An aspartate on a helix of the target, a DUF148 domain-containing protein from Ascaris lumbricoides, draws a cluster of hydrogen bonds and a salt bridge from the starting binder, a nanobody. All structures and binding effects described here are computed estimates, which only experiments could confirm.

The target sequence is MIESLNEAISQSSLSTEAKDAFNHLDEIASDQSQTFGDEMQKIASYMQSLPDETRQEMHEFAVNTIKSAIHNDN

The starting nanobody, numbered sequentially rather than by an antibody scheme, is EVQLQASGGGLVQAGGSLRLSCAASGSISGSIRVAWYRQSPGKERELVAKSTLYRTYYADSVKGRFTISNDAAKNTVDLQMNSLKPEDTAVYYCNALLFIPDPLNDLFEDVWGQGTQVTVSS

Backbone model:
């Protein structure tokens, strides 16, 4: 059973590029010296710097992993 | 819309323990980061504990006494507070950075819960 996002990433068939991207997001989120707004800007900028294929892969993974928090358009 | 709900606050004597919980209306297990902040009267909100995908941080003032944990069965992120001191008295807030699928590449949303009061008497 996958109990957390980091376990889901580790067990996934995500590409090396996508796994590296999640590691970089973790580095941004772990920085204690930045302001709250700085964190969100760095994440947004980093995501935009990724190849479209990698960003789409991460998007699809997030949807599949967090589906209980996301409702279909019913 | 995802909302967070913090609970578990209360009045406790110094040396005592409390467990705070932060529940989301959706899954919190997909969060990139969760954090607990606290705010005492007249002071700015300060970071108490933060859990990211792979790392955990604690403020020096709480290190060794507080533990942040993920409870997937309850869909909560908890803060276990032991050896409480009067200076831990504050309103405690939870916060999460959530994955939000968005066709425009906005994959993350930062959300806050209502505060829960912790009061530690001497």
């Amino acid at each position: 059973m996958i109990e957390s996002l980091n376990e889901a990433i580790s067990q996934s068939s995500l590409s090396t590029e996508a796994k590296d991207a999640f590691n970089h997001l973790d580095e941004i989120a772990s920085d204690q010296s930045q302001t709250f707004g700085d964190e969100m800007q760095k994440i947004a900028s980093y995501m935009q710097s990724l190849p479209d294929e990698t960003r789409q892969e991460m998007h699809e993974f997030a949807v599949n992993t967090i589906k209980s928090a996301i409702h279909n358009d019913n | 819309e995802v909302q967070l709900q913090a609970s578990g606050g209360g009045l406790v004597q110094a040396g005592g323990s409390l467990r705070l919980s932060c529940a989301a209306s959706g899954s919190i297990s997909g969060s990139i980061r969760v954090a607990w902040y606290r705010q005492s009267p007249g002071k700015e909100r300060e970071l108490v504990a933060k859990s990211t995908l792979y790392r955990t941080y604690y403020a020096d003032s709480v290190k060794g006494r507080f533990t942040i944990s993920n409870d997937a069965a309850k869909n909560t992120v908890d803060l276990q507070m032991n050896s409480l001191k009067p200076e831990d008295t504050a309103v405690y807030y939870c916060n999460a950075l959530l994955f939000i699928p968005d066709p425009l590449n906005d994959l993350f949303e930062d959300v806050w819960g209502q505060g829960t009061q912790v009061t530690v008497s001497s």

That aspartate is the target's Asp26, and the binder's CDR2 gathers around it. CDR1 reaches the target's Leu5 and Glu39, while CDR3 lies on a largely hydrophobic surface that includes Phe22, Leu25, Phe36, Ile43 and Met47. Every edit is in the binder and is made on the best design so far, initially this one.

The S27A/S29G/I32A design is predicted to be a far weaker binder than the starting design. Of these CDR1 residues, Ser29 forms a backbone hydrogen bond with the target's Leu5, while Ser27 and Ile32 only graze the surface. No reliable pose emerges. Smaller side chains and a flexible glycine may loosen the loop.

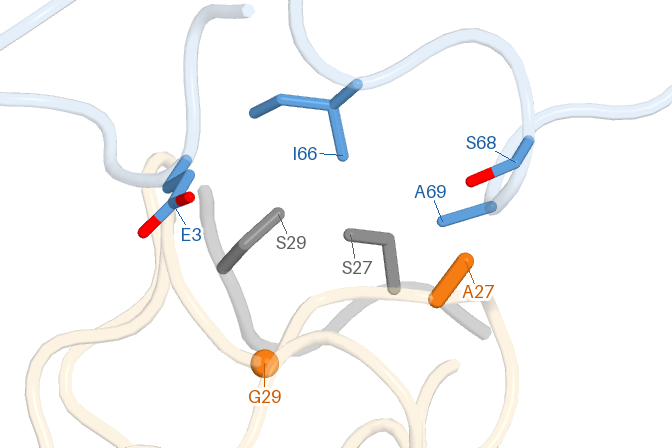
S29G and S27A, overlaid on the earlier pose, near the target's Glu3, Ile66 and Ala69, with old side chains gray, new ones orange and target residues blue. Each close-up shows one of several predicted models, with close polar atoms joined by dashes; some don't hold up in repeat predictions, and the text doesn't count them.

Predicted affinity after L53I/Y54W/L97F stands below that of the starting design. In CDR2, Leu53 rests on the target's Leu5, Ile9, Phe22 and Asp26, and Tyr54 on Asn6, Asn23 and Asp26. In CDR3, Leu97 meets the target's Met40. The larger rings might crowd these sites, but the new pose is too uncertain to say.

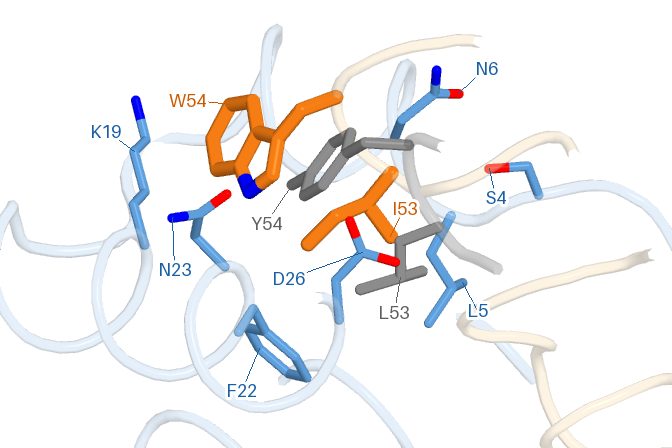
L53I and Y54W near the target's Leu5, Asn6, Phe22, Asn23 and Asp26.

For Y57F, the computed effect on binding is neutral, and the edit is not kept. This CDR2 ring stays against the target's Gln32 and also meets Ser30, which loses its hydrogen bond from the binder's Thr52. The tyrosine hydroxyl appears dispensable.

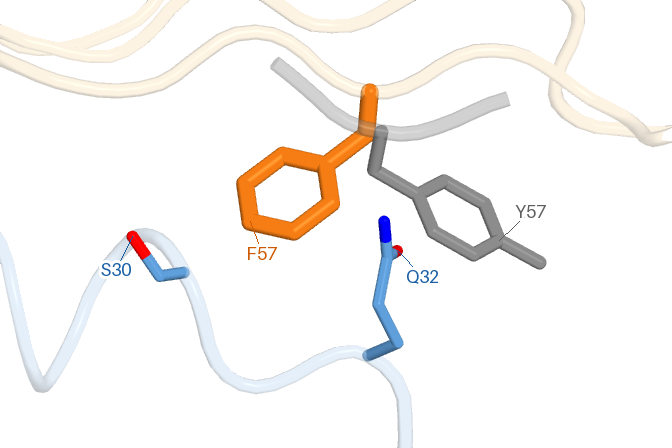
Y57F beside the target's Ser30 and Gln32.

The G26W/L53K/F99I design is modelled as a much weaker binder than the starting design. It adds bulk at a CDR1 position with no steady contact, puts a charge in place of Leu53, and removes the CDR3 ring lying on the target's Phe22 and Ala62. Its placement is unresolved, though lysine seems a poor match for the nonpolar surroundings of position 53.

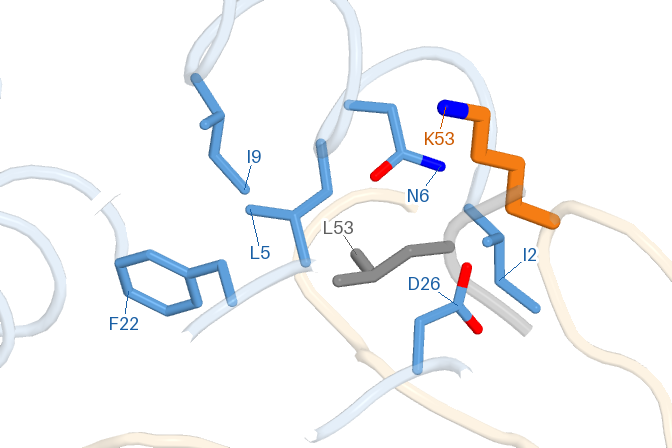
L53K among the target's Leu5, Ile9, Phe22 and Asp26.

Expected affinity after L53T falls far below that of the starting design. This edit alone leaves the binder without a dependable pose. Threonine is shorter and more polar than leucine, so it probably cannot cover the patch formed by the target's Leu5, Ile9 and Phe22.

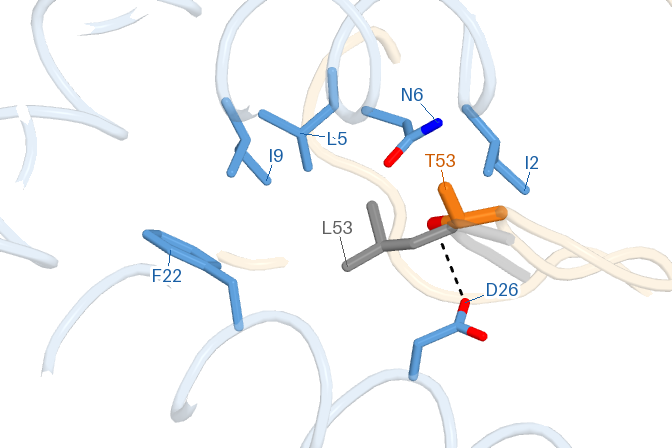
L53T among the target's Leu5, Ile9, Phe22 and Asp26.

For S31Y/N95W, the predicted effect is strongly unfavorable. Ser31 in CDR1 only brushes the target's Leu5, as Asn95 in CDR3 does Phe36. With aromatics at both positions, the binder cannot be placed with confidence. Light contact need not mean there is room for a large ring.

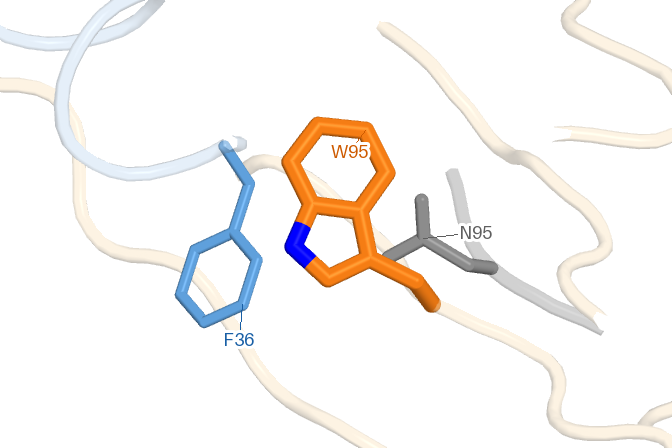
N95W beside the target's Phe36.

The S27T/T52D/Y57S design is predicted to bind far more weakly than the starting design. The binder's Thr52 hydrogen-bonds to the target's Asp26 and Ser30, and an aspartate there would plausibly repel Asp26. The design also removes the ring against the target's Gln32 and alters a marginal CDR1 contact. With no trustworthy pose, these effects cannot be separated.

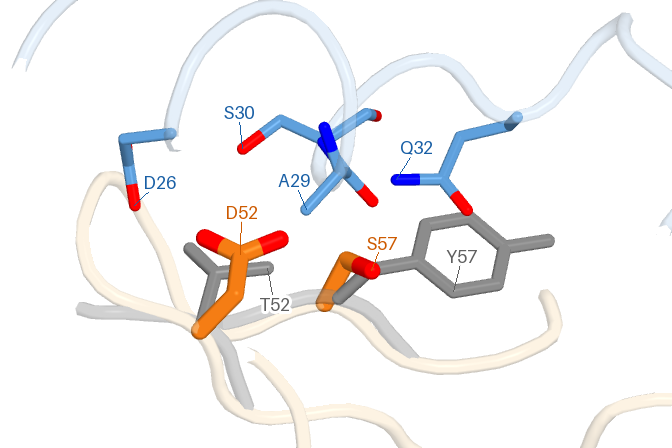
T52D and Y57S, overlaid on the earlier pose, near the target's Asp26, Ala29, Ser30 and Gln32.

Computed affinity after S29F stands above that of the starting design. Serine's backbone hydrogen bond to the target's Leu5 gives way to a ring lying across Glu3, Ser4, Leu5, Thr65, Ile66 and Ala69. The gain likely comes from burying surface where the target's N-terminal segment meets a later helix. This becomes the best design so far.

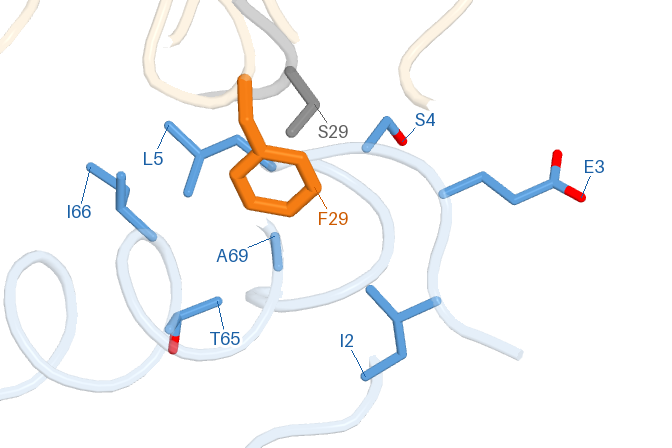
S29F near the target's Glu3, Ser4, Leu5, Thr65, Ile66 and Ala69.

For G30I/Y57F/N105G, the modelled effect is favorable, and all three edits are carried forward. In CDR1, Gly30 scarcely reaches the target, whereas isoleucine settles against Leu5, Ala62, Thr65 and Ile66. The binder's Phe29 meanwhile leaves the target's Glu3, Ser4 and Leu5. Phe57 keeps the contact with the target's Gln32, and position 105 in CDR3 has no steady contact either way. Hydrophobic filling at position 30 is the likeliest explanation, though it is not tested alone.

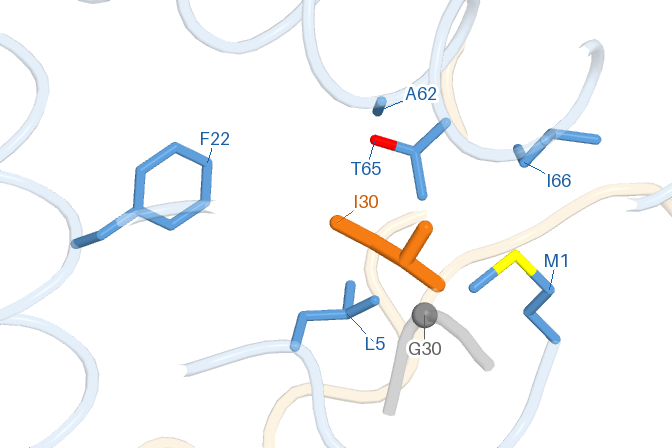
G30I near the target's Leu5, Ala62, Thr65 and Ile66.

The S51K/L53I design is predicted to be a stronger binder than the best design so far, and replaces it. Ile53 keeps leucine's packing on the target's Leu5, Phe22 and Asp26 and its backbone bond to Asp26, and adds Asn6 and Ile9. It may fit this patch better, although an indirect effect of Lys51, which makes no steady contact, remains possible. L53I also appeared in an earlier, unfavorable design, where its companions may have been the problem.

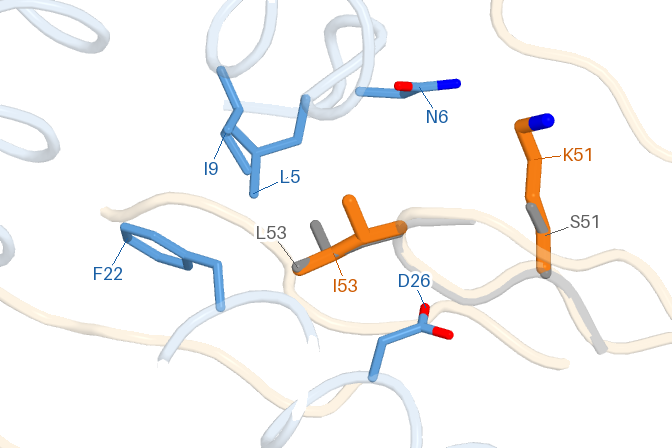
L53I and S51K, with the target's Leu5, Asn6, Ile9, Phe22 and Asp26.

Predicted affinity after F29W/I53V/P101M lies far below that of the best design so far. Valine at 53 keeps the backbone bond but stops packing on the target's Ile9, Phe22 and Asp26. In CDR3, Pro101 covers the target's Ala62, Val63 and Ile66, while methionine retains only Val63. Phe29 by now only skims the target, and tryptophan does no more. Thinner packing at 53 and 101 could account for the drop.

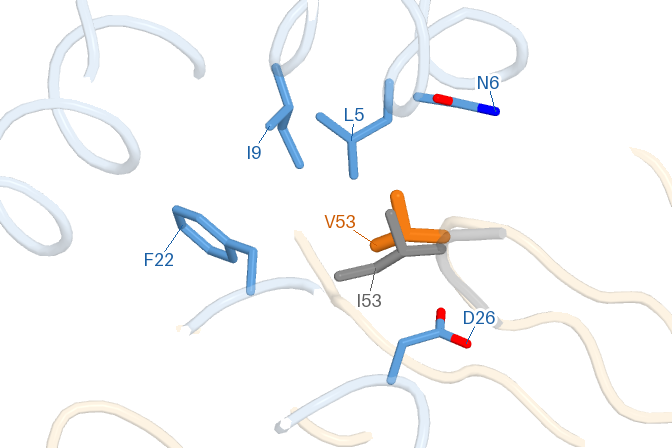
I53V near the target's Leu5, Asn6, Ile9, Phe22 and Asp26.

For R33K/F99L/D110N, the computed effect is neutral, so the edits are left behind. Lys33 preserves arginine's salt bridge with the target's Glu39 but loses its contact with Phe36. Leu99 gives up the ring's packing on the target's Met58 and Ala62. In CDR3, Asn110 replaces a negative charge close to Glu39 with a hydrogen bond to it. Better electrostatics may be offsetting poorer packing.

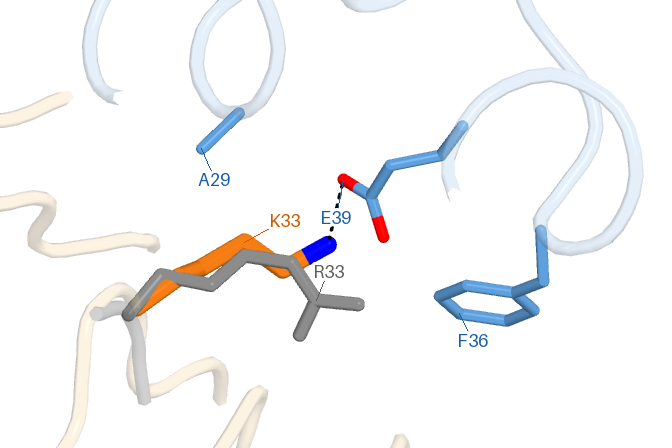
R33K near the target's Ala29, Phe36 and Glu39.

The Y54K design is expected to be a weaker binder than the best design so far. Lysine keeps the backbone bond and packing at the target's Asp26 and hydrogen-bonds to Asn23, but tyrosine's packing on Asn6 and Asn23 is gone. Even on this polar patch, a broad ring seems worth more than an extra hydrogen bond.

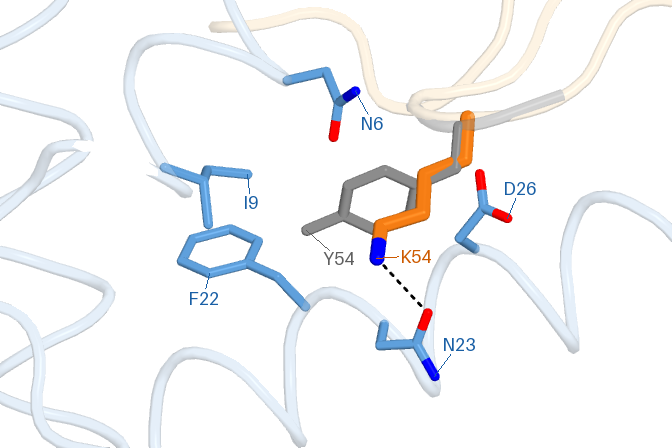
Y54K near the target's Asn6, Asn23 and Asp26.

Modelled affinity after R55K/F108H stands far below that of the best design so far. In CDR2, Arg55 forms a salt bridge with the target's Asp26, which lysine hardly reaches. In CDR3, Phe108 sits against the target's Leu25, Ile43 and Met47, where the smaller, polar histidine finds no steady contact. Either loss could be costly.

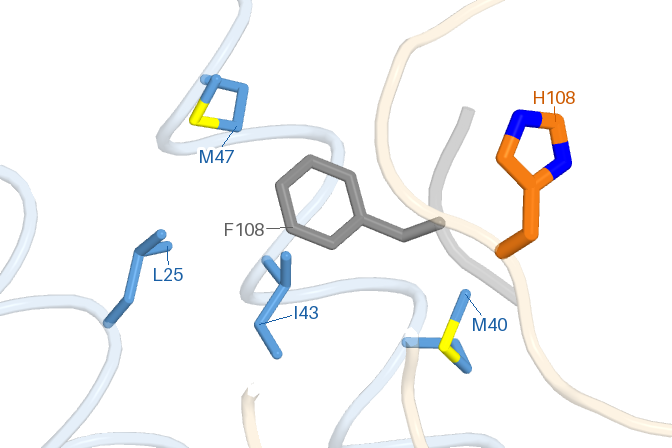
F108H near the target's Leu25, Met40, Ile43 and Met47.

For R33T/I53L/D102E, the predicted effect is unfavorable. Threonine at 33 is short and uncharged, and forfeits both the salt bridge to the target's Glu39 and packing on Ala29 and Phe36. Leucine at 53 loses the target's Asn6 and Ile9, while position 102 in CDR3 stays at the fringe of His59. The first two edits offer the more plausible explanation.

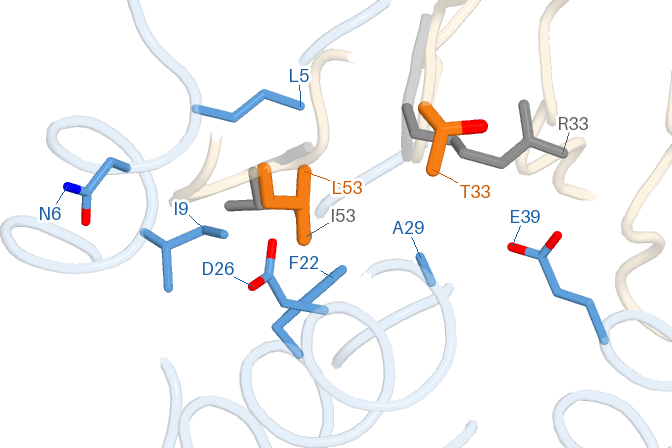
I53L and R33T near the target's Leu5, Ile9, Phe22, Asp26, Ala29 and Glu39.

The F57L/L97N/P101A design is computed to be a far weaker binder than the best design so far. Leu57 still meets the target's Ser30 and adds Gln32, but polar Asn97 loses Ile43, and Ala101 leaves Ala62, Val63 and Ile66. The binder's Phe99 and Phe108 also shed contacts, suggesting that CDR3 sits less snugly overall. A new salt bridge from the binder's Lys50 to the target's Glu39 does not make up the difference.

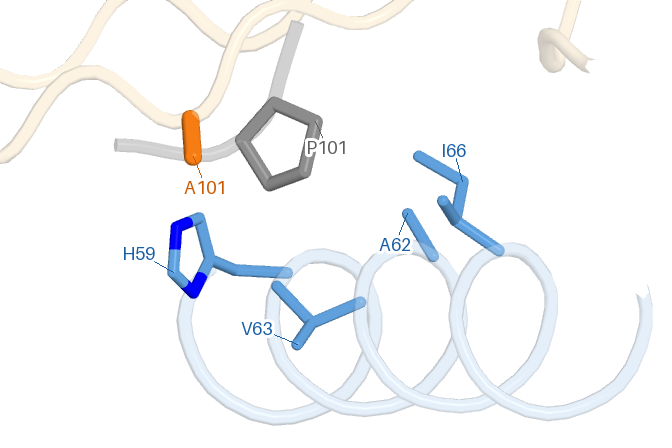
P101A near the target's His59, Ala62, Val63 and Ile66.

Expected affinity after I28V/F29I/I32N is far below that of the best design so far. In CDR1, Ile28 rests on the target's Ile66 and Ile32 on Leu25, while Phe29 makes only glancing contact. No convincing pose remains. Trimming the loop's hydrophobic side chains and making one polar may undermine its shape as well as its contacts.

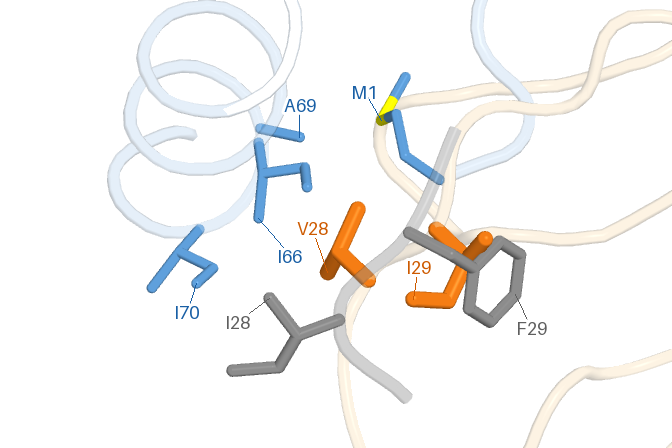
I28V and F29I, overlaid on the earlier pose, near the target's Met1, Ile66, Ala69 and Ile70.

For I28D/I30F/F108L, the modelled effect is unfavorable. Asp28 largely withdraws from the target's Ile66, a poor partner for a charge. Phe30 trades the target's Thr65 for Phe22 and Phe61, and Leu108 keeps the same partners as phenylalanine. The contacts point most toward position 28, although the other edits may contribute.

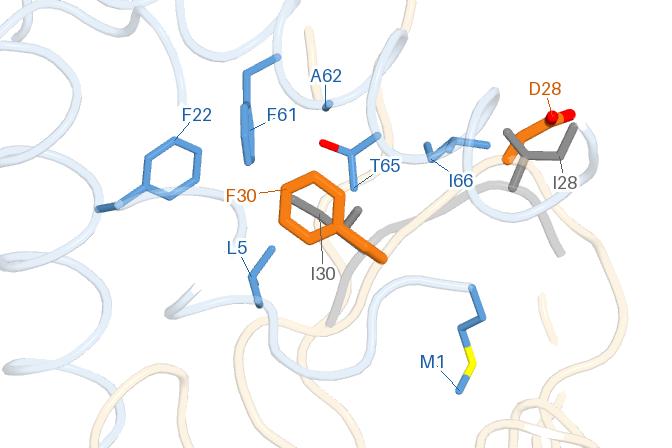
I30F and I28D near the target's Leu5, Phe22, Phe61, Ala62 and Ile66.

The I32V/Y54L/R55K design is predicted to be a much weaker binder than the best design so far. Val32 no longer reaches the target's Leu25, Leu54 loses Asn23, and Lys55 again fails to form the salt bridge with Asp26. Each edit is chemically modest, yet each removes a contact along the same target helix, and the losses probably add up.

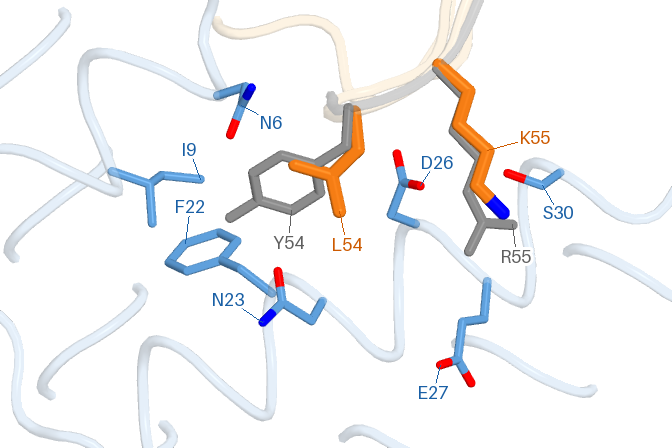
Y54L and R55K near the target's Asn6, Asn23, Asp26 and Ser30.

The best design overall carries S29F/G30I/S51K/L53I/Y57F/N105G. It is predicted to bind far better than the starting nanobody, with a confidently modelled interface.

Its sequence is EVQLQASGGGLVQAGGSLRLSCAASGSIFISIRVAWYRQSPGKERELVAKKTIYRTFYADSVKGRFTISNDAAKNTVDLQMNSLKPEDTAVYYCNALLFIPDPLGDLFEDVWGQGTQVTVSS

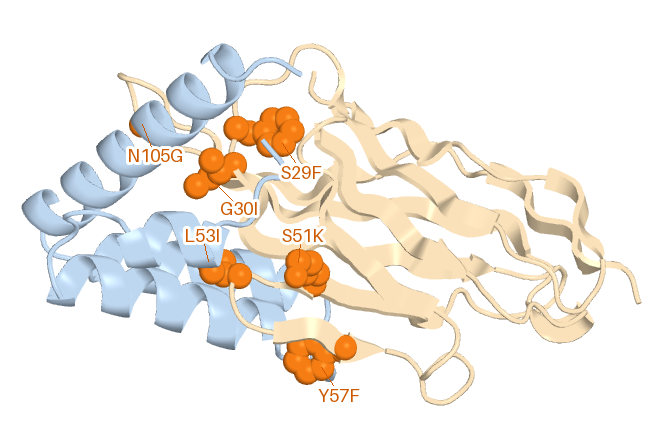
The final complex, with the target pale blue, the binder pale orange and side chains that differ from the start as orange spheres.

The predictions favor a binder that surrounds the target's Asp26 and covers the hydrophobic surface beside it. In CDR2, that means Thr52 as a hydrogen-bond partner, isoleucine or leucine at 53 against the target's Leu5, Ile9 and Phe22, tyrosine at 54, and arginine at 55 for the salt bridge. Position 57 accepts tyrosine or phenylalanine.

In CDR1, they favor isoleucines at 28, 30 and 32, facing the target's Leu5, Leu25 and Ile66, and a long positive side chain at 33 for Glu39. Phenylalanine at 29 improves predicted binding when introduced, though it makes little contact in the final complex. In CDR3, nonpolar Leu97, Phe99, Pro101 and Phe108 cover the target's Leu25, Ile43, Met47, Met58, Ala62 and Val63, while the framework's Tyr37 and Trp112 rest on Phe36.

The clearest edits to avoid are threonine at 53 and lysine at 54, each unfavorable on its own. Combined edits also argue, less directly, against lysine at 55, an acid facing the target's Asp26, smaller or polar residues at the hydrophobic contacts, and large rings at 31 and 95.